# A nanobody interface with a DUF5666 domain

The target is a DUF5666 domain-containing protein from Acetobacteraceae, and the binder is a 116-residue nanobody. All structures and binding effects here are computed, and none has been measured.

Target sequence: MMMNRRLLLAVAAAAPFAGRAFAQSPSGTPARLRGSIDSLDGRVLHLTLRNGSKASVQLPENPRVTWLTVAQPSEIQPGSYIGTAAVPLPDGSLKALEIQVFPPSMRGVGEGHRAWDLAPQSTMTNGTVGSLAHAEGRTITLTYNGGEKRVIIPDDVPIVTYAPADVSALTPGAKVIVNGTRAADGTVTAGSISVGKDGLTPPM

Starting design: QLQLVESGGGLVQAGGSLRLSCTASGSSQYMGWFRQGPGKEREFVAVIDWDDGSTYYVDSVKGRFTISRDNAKNTLYLQMNSLKSEDTAVYYCAAAWDLRDSNFYWGKGTRVTVSS

Backbone model:
Amino acid sequence: MMMNRRLLLAVAAAAPFAGRAFAQSPSGTPARLRGSIDSLDGRVLHLTLRNGSKASVQLPENPRVTWLTVAQPSEIQPGSYIGTAAVPLPDGSLKALEIQVFPPSMRGVGEGHRAWDLAPQSTMTNGTVGSLAHAEGRTITLTYNGGEKRVIIPDDVPIVTYAPADVSALTPGAKVIVNGTRAADGTVTAGSISVGKDGLTPPM
Amino acid sequence: QLQLVESGGGLVQAGGSLRLSCTASGSSQYMGWFRQGPGKEREFVAVIDWDDGSTYYVDSVKGRFTISRDNAKNTLYLQMNSLKSEDTAVYYCAAAWDLRDSNFYWGKGTRVTVSS
């Protein structure tokens, strides 16, 4: 996990966590939870995770909630800014697991190529579409600072985008990704929540 | 919960420099700057991965703006050099747990005016 190498490698060796410089940011470790909503009780969101286990998430006063919705394949054009979770192929190209189209206001956010926790050997690449072959064998060139990747997009791969939402989207049965912080006592507090619209399972 | 307080905005002449600051009351995975010019939608400026220090910039500010952090003070900075009239905007400090969902926590903003 990329986060564990960067975030707390030096701190994890120190069992006592009291009274150090990190006290001014006592938030614990990053957490990403993928699952379905069982219920929302006040500000406590109850989930069944994809592995079948249960989790509870504390919501802040103004929870940051977004819809994940299906985007049109035509939104992927030369010059589009996109993100893709993908797996590497033997020839060094990537096979997409999903595509997210970013709005113009978000161009450049997260640009690069890095390890991802969606599947074994998965990566996340954010970049600008350079060239595009349409029709049955959709293949793009994705350019980012420090490199370029050839990305193969299978026909059944979800193409998604975000839309504004609020707590009313947090209904039983909805599929979500929660990003937030796990405290030392195990409490998870949400930073953001992405909700699949119309039964969509967030693909990333 | 997460509170973001910006400072450092003001009036500056074209070609000048300005440094914005943002103090956070808690942690997030990413912190950055967005801006909203007159009559425009908010746009991304720069973001830093709080853990490994990786930085990302919109093309229009590359080479002129530098985002940085002070972990001890939980403070984010934006050094803006070679300012242009099109940099006139309200600058918002932003925090996110995931750069994909576009749903950032926002400060109240600090106004930057670049006069010619």

Numbering runs sequentially along each chain and follows no antibody scheme. The starting design lays its third binding loop, CDR3, across the target's strands. Binder W97 and D98 sit by target N179, binder R100 reaches target E98 and Q100, and binder N103, F104 and Y105 gather around target R64. Alongside, the binder's framework residues F34, F44 and Y56 meet the target's short helix and loop from S105 to E111. Each mutant is built on, and compared with, the best design so far, called the working design.

## CDR3 and the neighbouring framework

R100T, in the middle of CDR3, is predicted to weaken binding severely. The arginine forms a salt bridge with target E98, hydrogen-bonds to target Q100 and lies against target M124, Y162 and M204. With threonine, the complex has no reliable pose. A short, branched side chain probably cannot reach these partners.

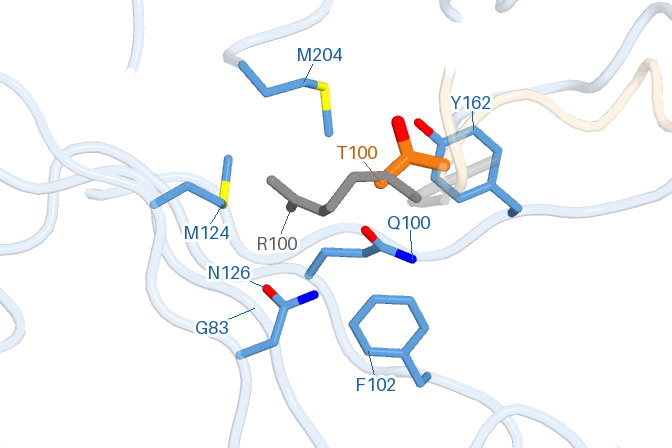
R100T laid onto the earlier pose near target Q100, M124 and Y162, with the old side chain gray, the new one orange and target residues blue. Each close-up shows one of several predicted models, with close polar atoms joined by dashes; the discussion ignores those that don't recur across predictions.

R100Y is also far inferior by the score. Tyrosine offers bulk and a hydroxyl group, but this mutant cannot be placed with confidence either. Size alone seems insufficient, and a rigid ring may be unable to follow the arginine's path to target Q100.

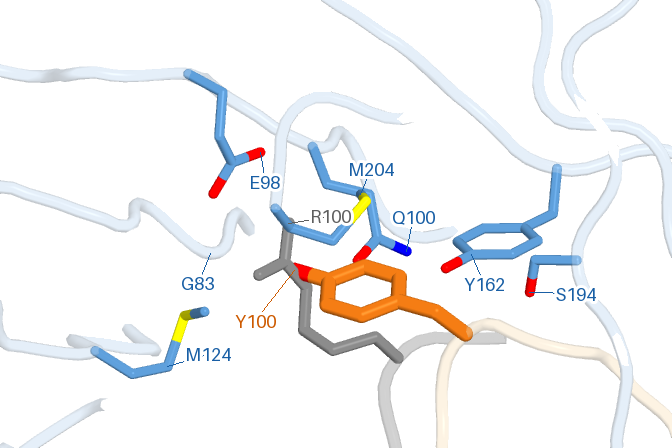
R100Y overlaid on the earlier pose, with target E98, Q100, M124 and Y162.

With D98G, predicted binding is sharply reduced. The aspartate rests against target N179 and hydrogen-bonds to it, while the glycine mutant has no dependable pose. Losing that side chain and loosening the CDR3 backbone could both contribute.

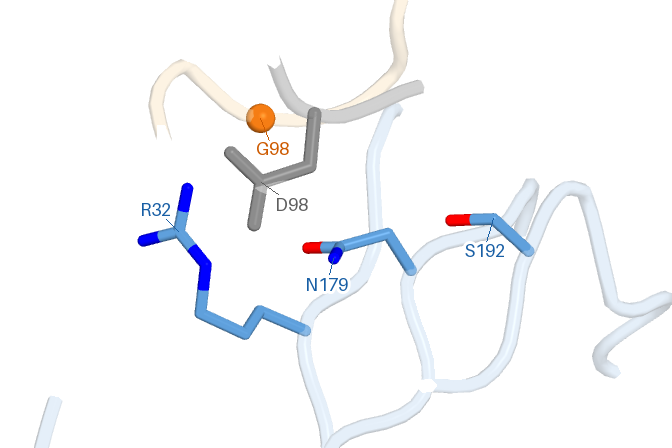
D98G beside target R32, N179 and S192.

R100H is predicted to impair binding greatly. Histidine can form hydrogen bonds, but it holds its polar atoms in a ring near the backbone. No trustworthy pose replaces the arginine's network, which suggests that reach and flexibility matter as well as polarity.

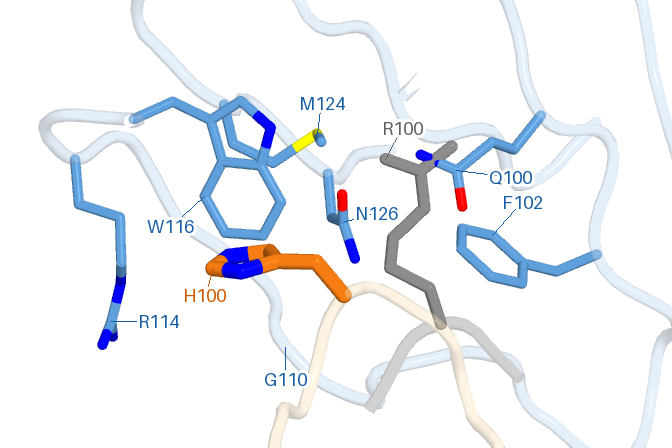
R100H among target Q100, F102, W116 and M124.

Y56D, just past CDR2, is predicted to diminish binding by a wide margin. The tyrosine covers target G110, E111 and R114 and hydrogen-bonds to that arginine. The mutant's placement is uncertain, but aspartate would remove the broad ring surface and could bring a negative charge close to target E111.

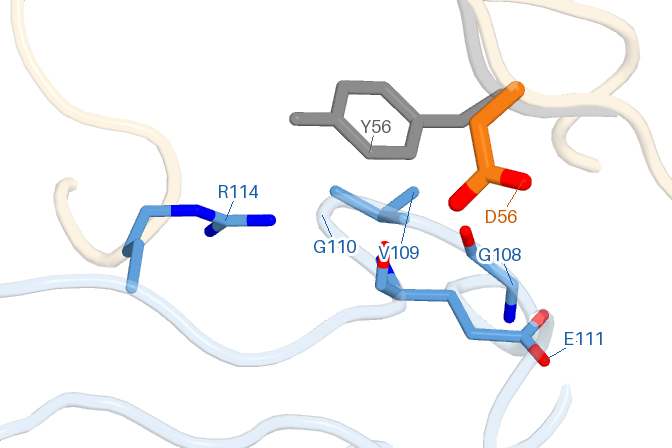
Y56D set onto the earlier pose, next to target G110, E111 and R114.

Back in CDR3, W97D is far inferior by the score. The indole lies on target N179, G180 and G191, where the glycines leave backbone accessible to a flat ring. Aspartate yields no convincing pose, plausibly because it covers little of this patch and is costly to bury. The starting sequence remains the working design.

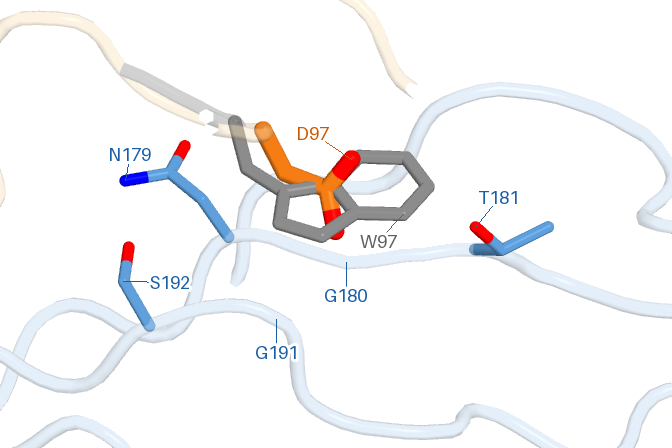
W97D laid onto the earlier pose, over target N179, G180 and G191.

## CDR1 and the centre of CDR3

Q29Y, in CDR1, is predicted to strengthen binding. The glutamine only grazes target R6 and P30, whereas the tyrosine settles against P30 and hydrogen-bonds to the backbone of target G180. Aromatic rings often pair well with proline, although the pose also shifts, so the gain may not be wholly local. Q29Y enters the working design.

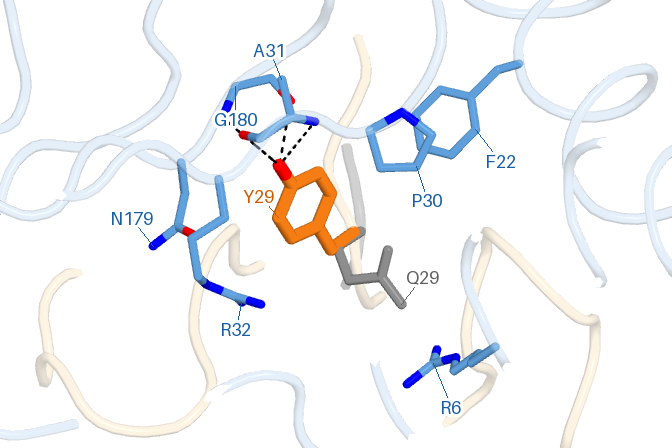
Q29Y with target R6, P30 and G180.

L99M reduces predicted binding. The leucine touches target G110, and the methionine extends further to target R114, M124 and N126, with a backbone hydrogen bond to N126. The nanobody shifts and gains other contacts, including a salt bridge from its D49 to target R114. However, binder Y29 loses its bond to target G180, binder R100 its backbone bond to target Q100, and binder D101 its packing against target Y162. These losses apparently outweigh the additions, and leucine stays.

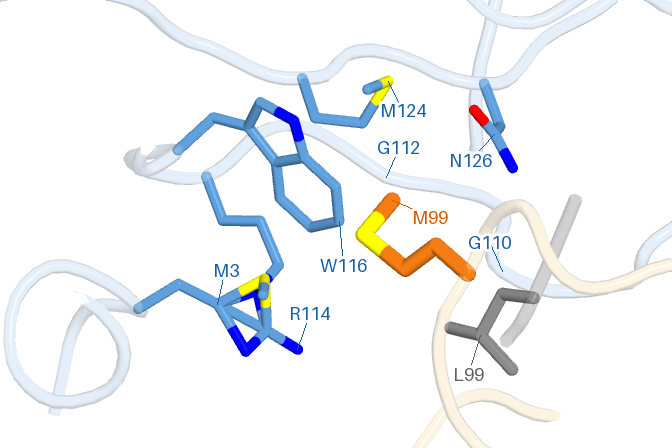
L99M near target G110, R114, M124 and N126.

N103Y is predicted to weaken binding drastically. The asparagine sits against target R64 and hydrogen-bonds to it, while the tyrosine mutant has no reliable placement. The site may need a compact polar group and lack room for a ring.

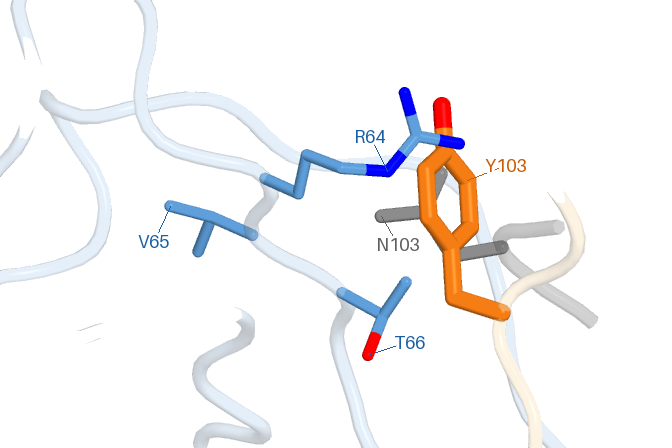
N103Y overlaid on the earlier pose, beside target R64, V65 and T66.

R100Q is predicted to boost binding substantially. Glutamine gives up the salt bridge to target E98 and the packing against target G83 and F102. It keeps target Q100 and M124 as partners, adds hydrogen bonds to target R114 and N126, rests against target W116 and makes a backbone hydrogen bond with target Y162. An amide both donates and accepts hydrogen bonds, which may suit this polar site better than a positive charge close to target R114.

The pose shifts too. Binder D101 takes over from D98 in hydrogen-bonding to target N179, and binder S102 and N103 come against target Y162 and S192, respectively. Binder Y29 loses its bond to target G180, and binder W97 its contact with target T181. The working design now carries Q29Y and R100Q.

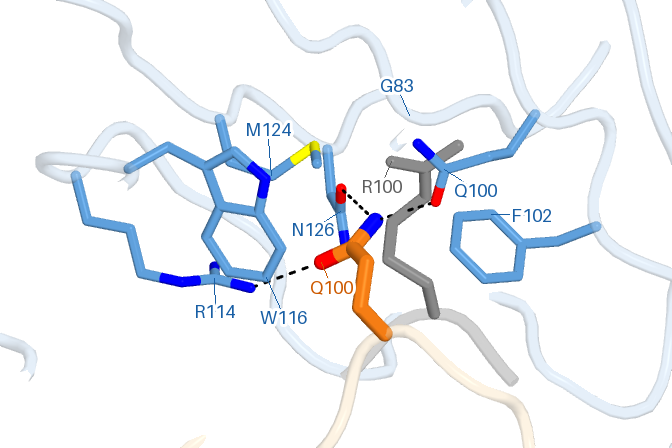
R100Q surrounded by target Q100, R114, W116, M124 and N126.

## CDR1 beside the target's prolines

Y29T is inferior by the score. In the current pose, the tyrosine contacts target R6, P26 and P30 and hydrogen-bonds to target T181, but threonine scarcely reaches P30. Binder S27 also leaves target P26, and binder D101 loses its bond to target N179, although binder W97 gains contact there. Threonine is probably too short for the gap.

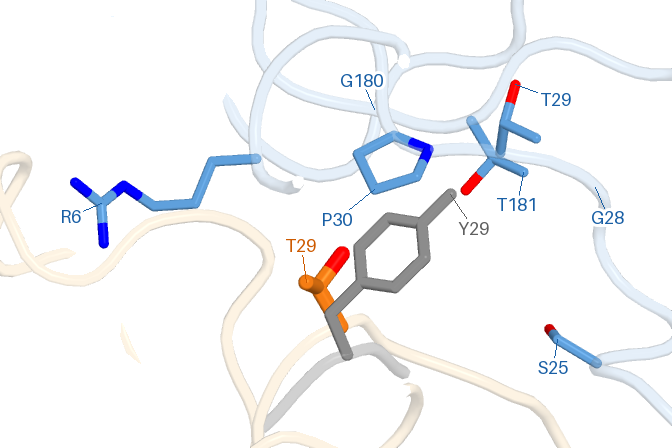
Y29T near target R6, P30 and T181.

Y29N is likewise predicted to impair binding. Asparagine keeps contact with target P30 and bonds to the backbone of target G180, but the pose moves. Binder S27 and N103 part from target P26 and S192, respectively, and binder Y105 loses its bond to the backbone of target G191. The shorter side chain may make its contacts at the expense of others, and tyrosine is retained.

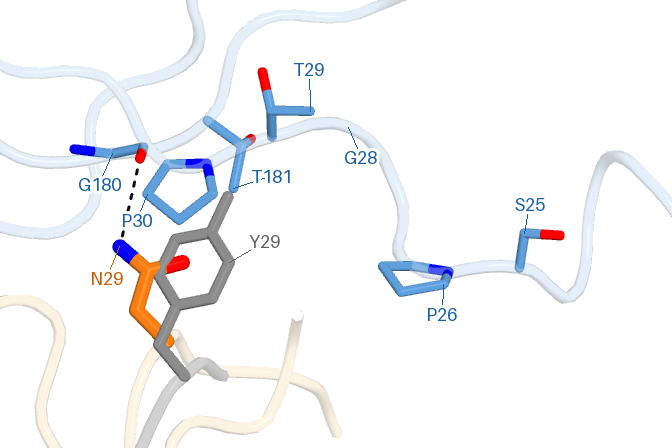
Y29N with target P26, P30, G180 and T181.

## CDR3 and CDR2

Predicted binding falls steeply with Q100G in the binder. Glycine removes the amide that links to target Q100, R114 and N126, and no credible pose remains. Of the residues tried here, glutamine and arginine fare best, which points to a need for a long, flexible side chain with a hydrogen-bonding tip.

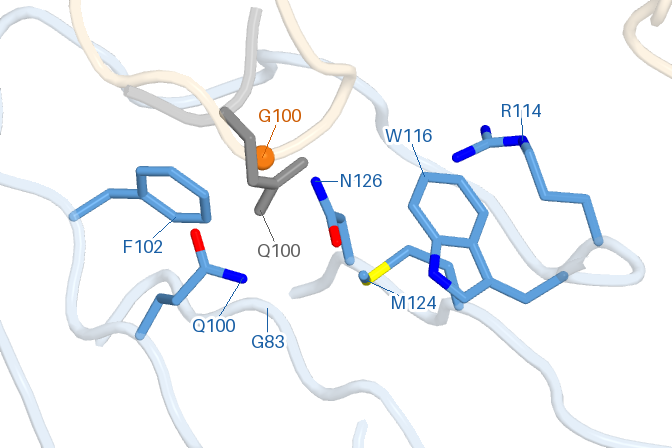
Binder Q100G facing target Q100, R114, W116 and N126.

D49E, in CDR2, leaves predicted binding essentially unchanged. Neither acid holds a steady contact with the target in this pose. Binder W50 picks up target P26 and binder W97 picks up target N179, with no clear benefit, so the working design keeps aspartate.

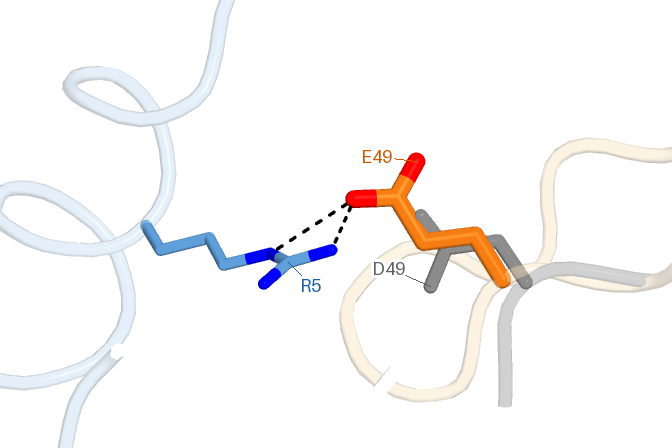
D49E and target R5.

N103G is predicted to diminish binding heavily. In the working design, the asparagine fits between target R64 and S192 and hydrogen-bonds to target T66 and the backbone of target I193. Glycine offers no such side chain, and the complex cannot be modelled with confidence. Together with N103Y, this suggests a site that is selective for both size and polar contacts.

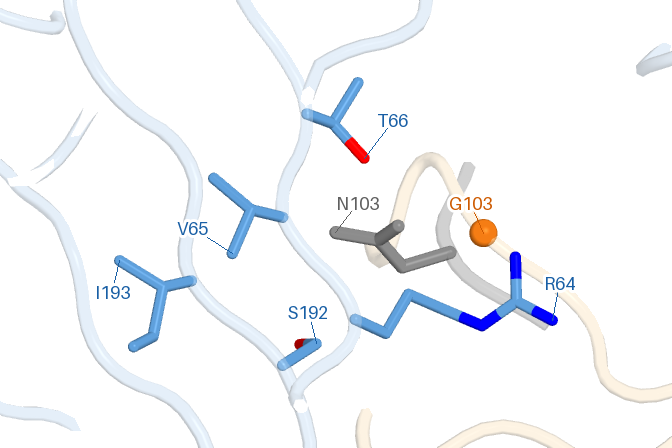
N103G among target R64, T66, S192 and I193.

With S102L, predicted binding is improved. The serine touches target M106 and Y162, and leucine keeps both while reaching target F102 and P103. These residues form a largely nonpolar patch that leucine probably fills better. Elsewhere, binder Q1, E43 and N103 gain contacts with target N62, S105 and V65, respectively, while binder F104 lets go of target M106 and V109. S102L joins Q29Y and R100Q in the working design.

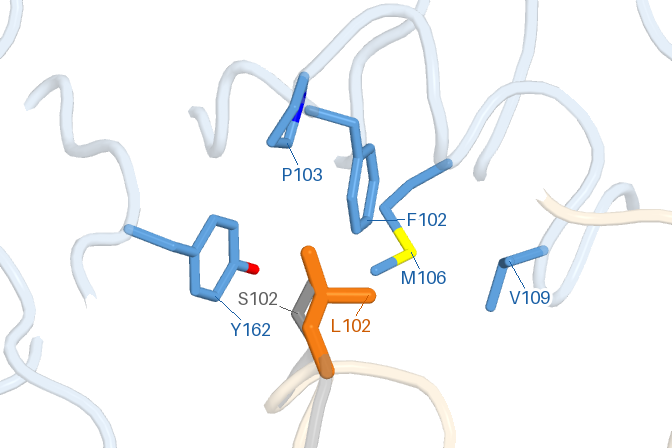
S102L against target F102, P103, M106 and Y162.

## CDR1 and the target's N-terminal loop

S27D makes no appreciable difference to predicted binding. The serine lies against target S25 and P26, while aspartate keeps P26 and hydrogen-bonds to the backbone of target S27. Binder Y29 gains a bond to the backbone of target T29, but binder Q1 and W50 lose their respective contacts with target N62 and Q24. The exchange appears even, and the mutation is not kept.

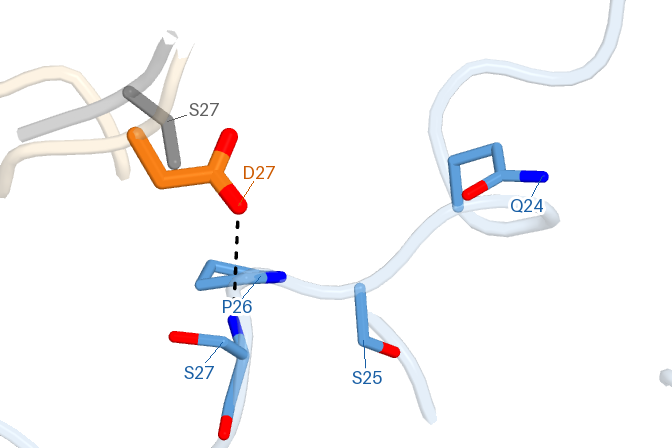
Binder S27D alongside target S25, P26 and S27.

Y29Q, which restores the starting residue, is about level with the working design by the score. Glutamine retains target P30 but lacks the tyrosine's contacts with target P26 and T181. Binder S27 also loses target P26, while binder F104 regains target M106. The contacts do not explain why glutamine is tolerated when threonine and asparagine are not. Its length may help, or tyrosine's advantage may depend on CDR3, which now includes L102. Tyrosine stays.

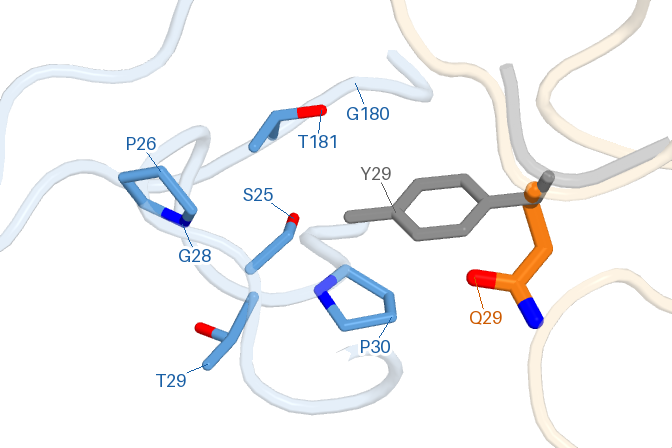
Y29Q near target P26, P30 and T181.

## The whole interface

The best design overall carries Q29Y, R100Q and S102L. It is far superior to the start by the score, and its interface is predicted with confidence.

Final design: QLQLVESGGGLVQAGGSLRLSCTASGSSYYMGWFRQGPGKEREFVAVIDWDDGSTYYVDSVKGRFTISRDNAKNTLYLQMNSLKSEDTAVYYCAAAWDLQDLNFYWGKGTRVTVSS

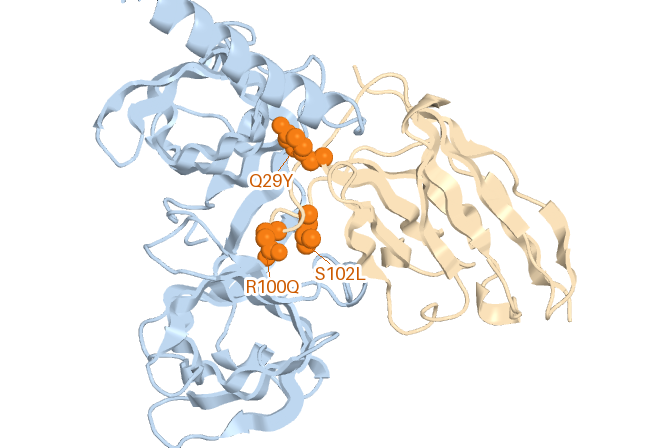
The final complex, with the target pale blue, the binder pale orange and the side chains of binder Y29, Q100 and L102 as orange spheres.

The predictions favor a binder whose CDR3 combines well-placed polar groups with nonpolar cover. Binder position 100 does best with glutamine, reaching target Q100, R114 and N126. Position 103 suits a compact asparagine near target T66 and I193, and position 102 prefers leucine to serine against target F102, P103, M106 and Y162.

Around that core, they favor keeping binder W97 over target G180 and G191, binder D98 near target R32 and N179, and binder L99 and Y56 against the target loop around G110, though each is compared with only one alternative. Tyrosine suits binder position 29 beside target P30, with glutamine about as good once binder Q100 and L102 are present. The changes tried at binder positions 27 and 49 matter little.

In the binder, the predictions argue against rings or short side chains at 100, glycine at 98 or 103, tyrosine at 103, and aspartate in place of the aromatics at 56 and 97. Less strongly, they disfavor threonine or asparagine at 29 and methionine at 99, where extra local contacts come with the loss of hydrogen bonds elsewhere in the interface.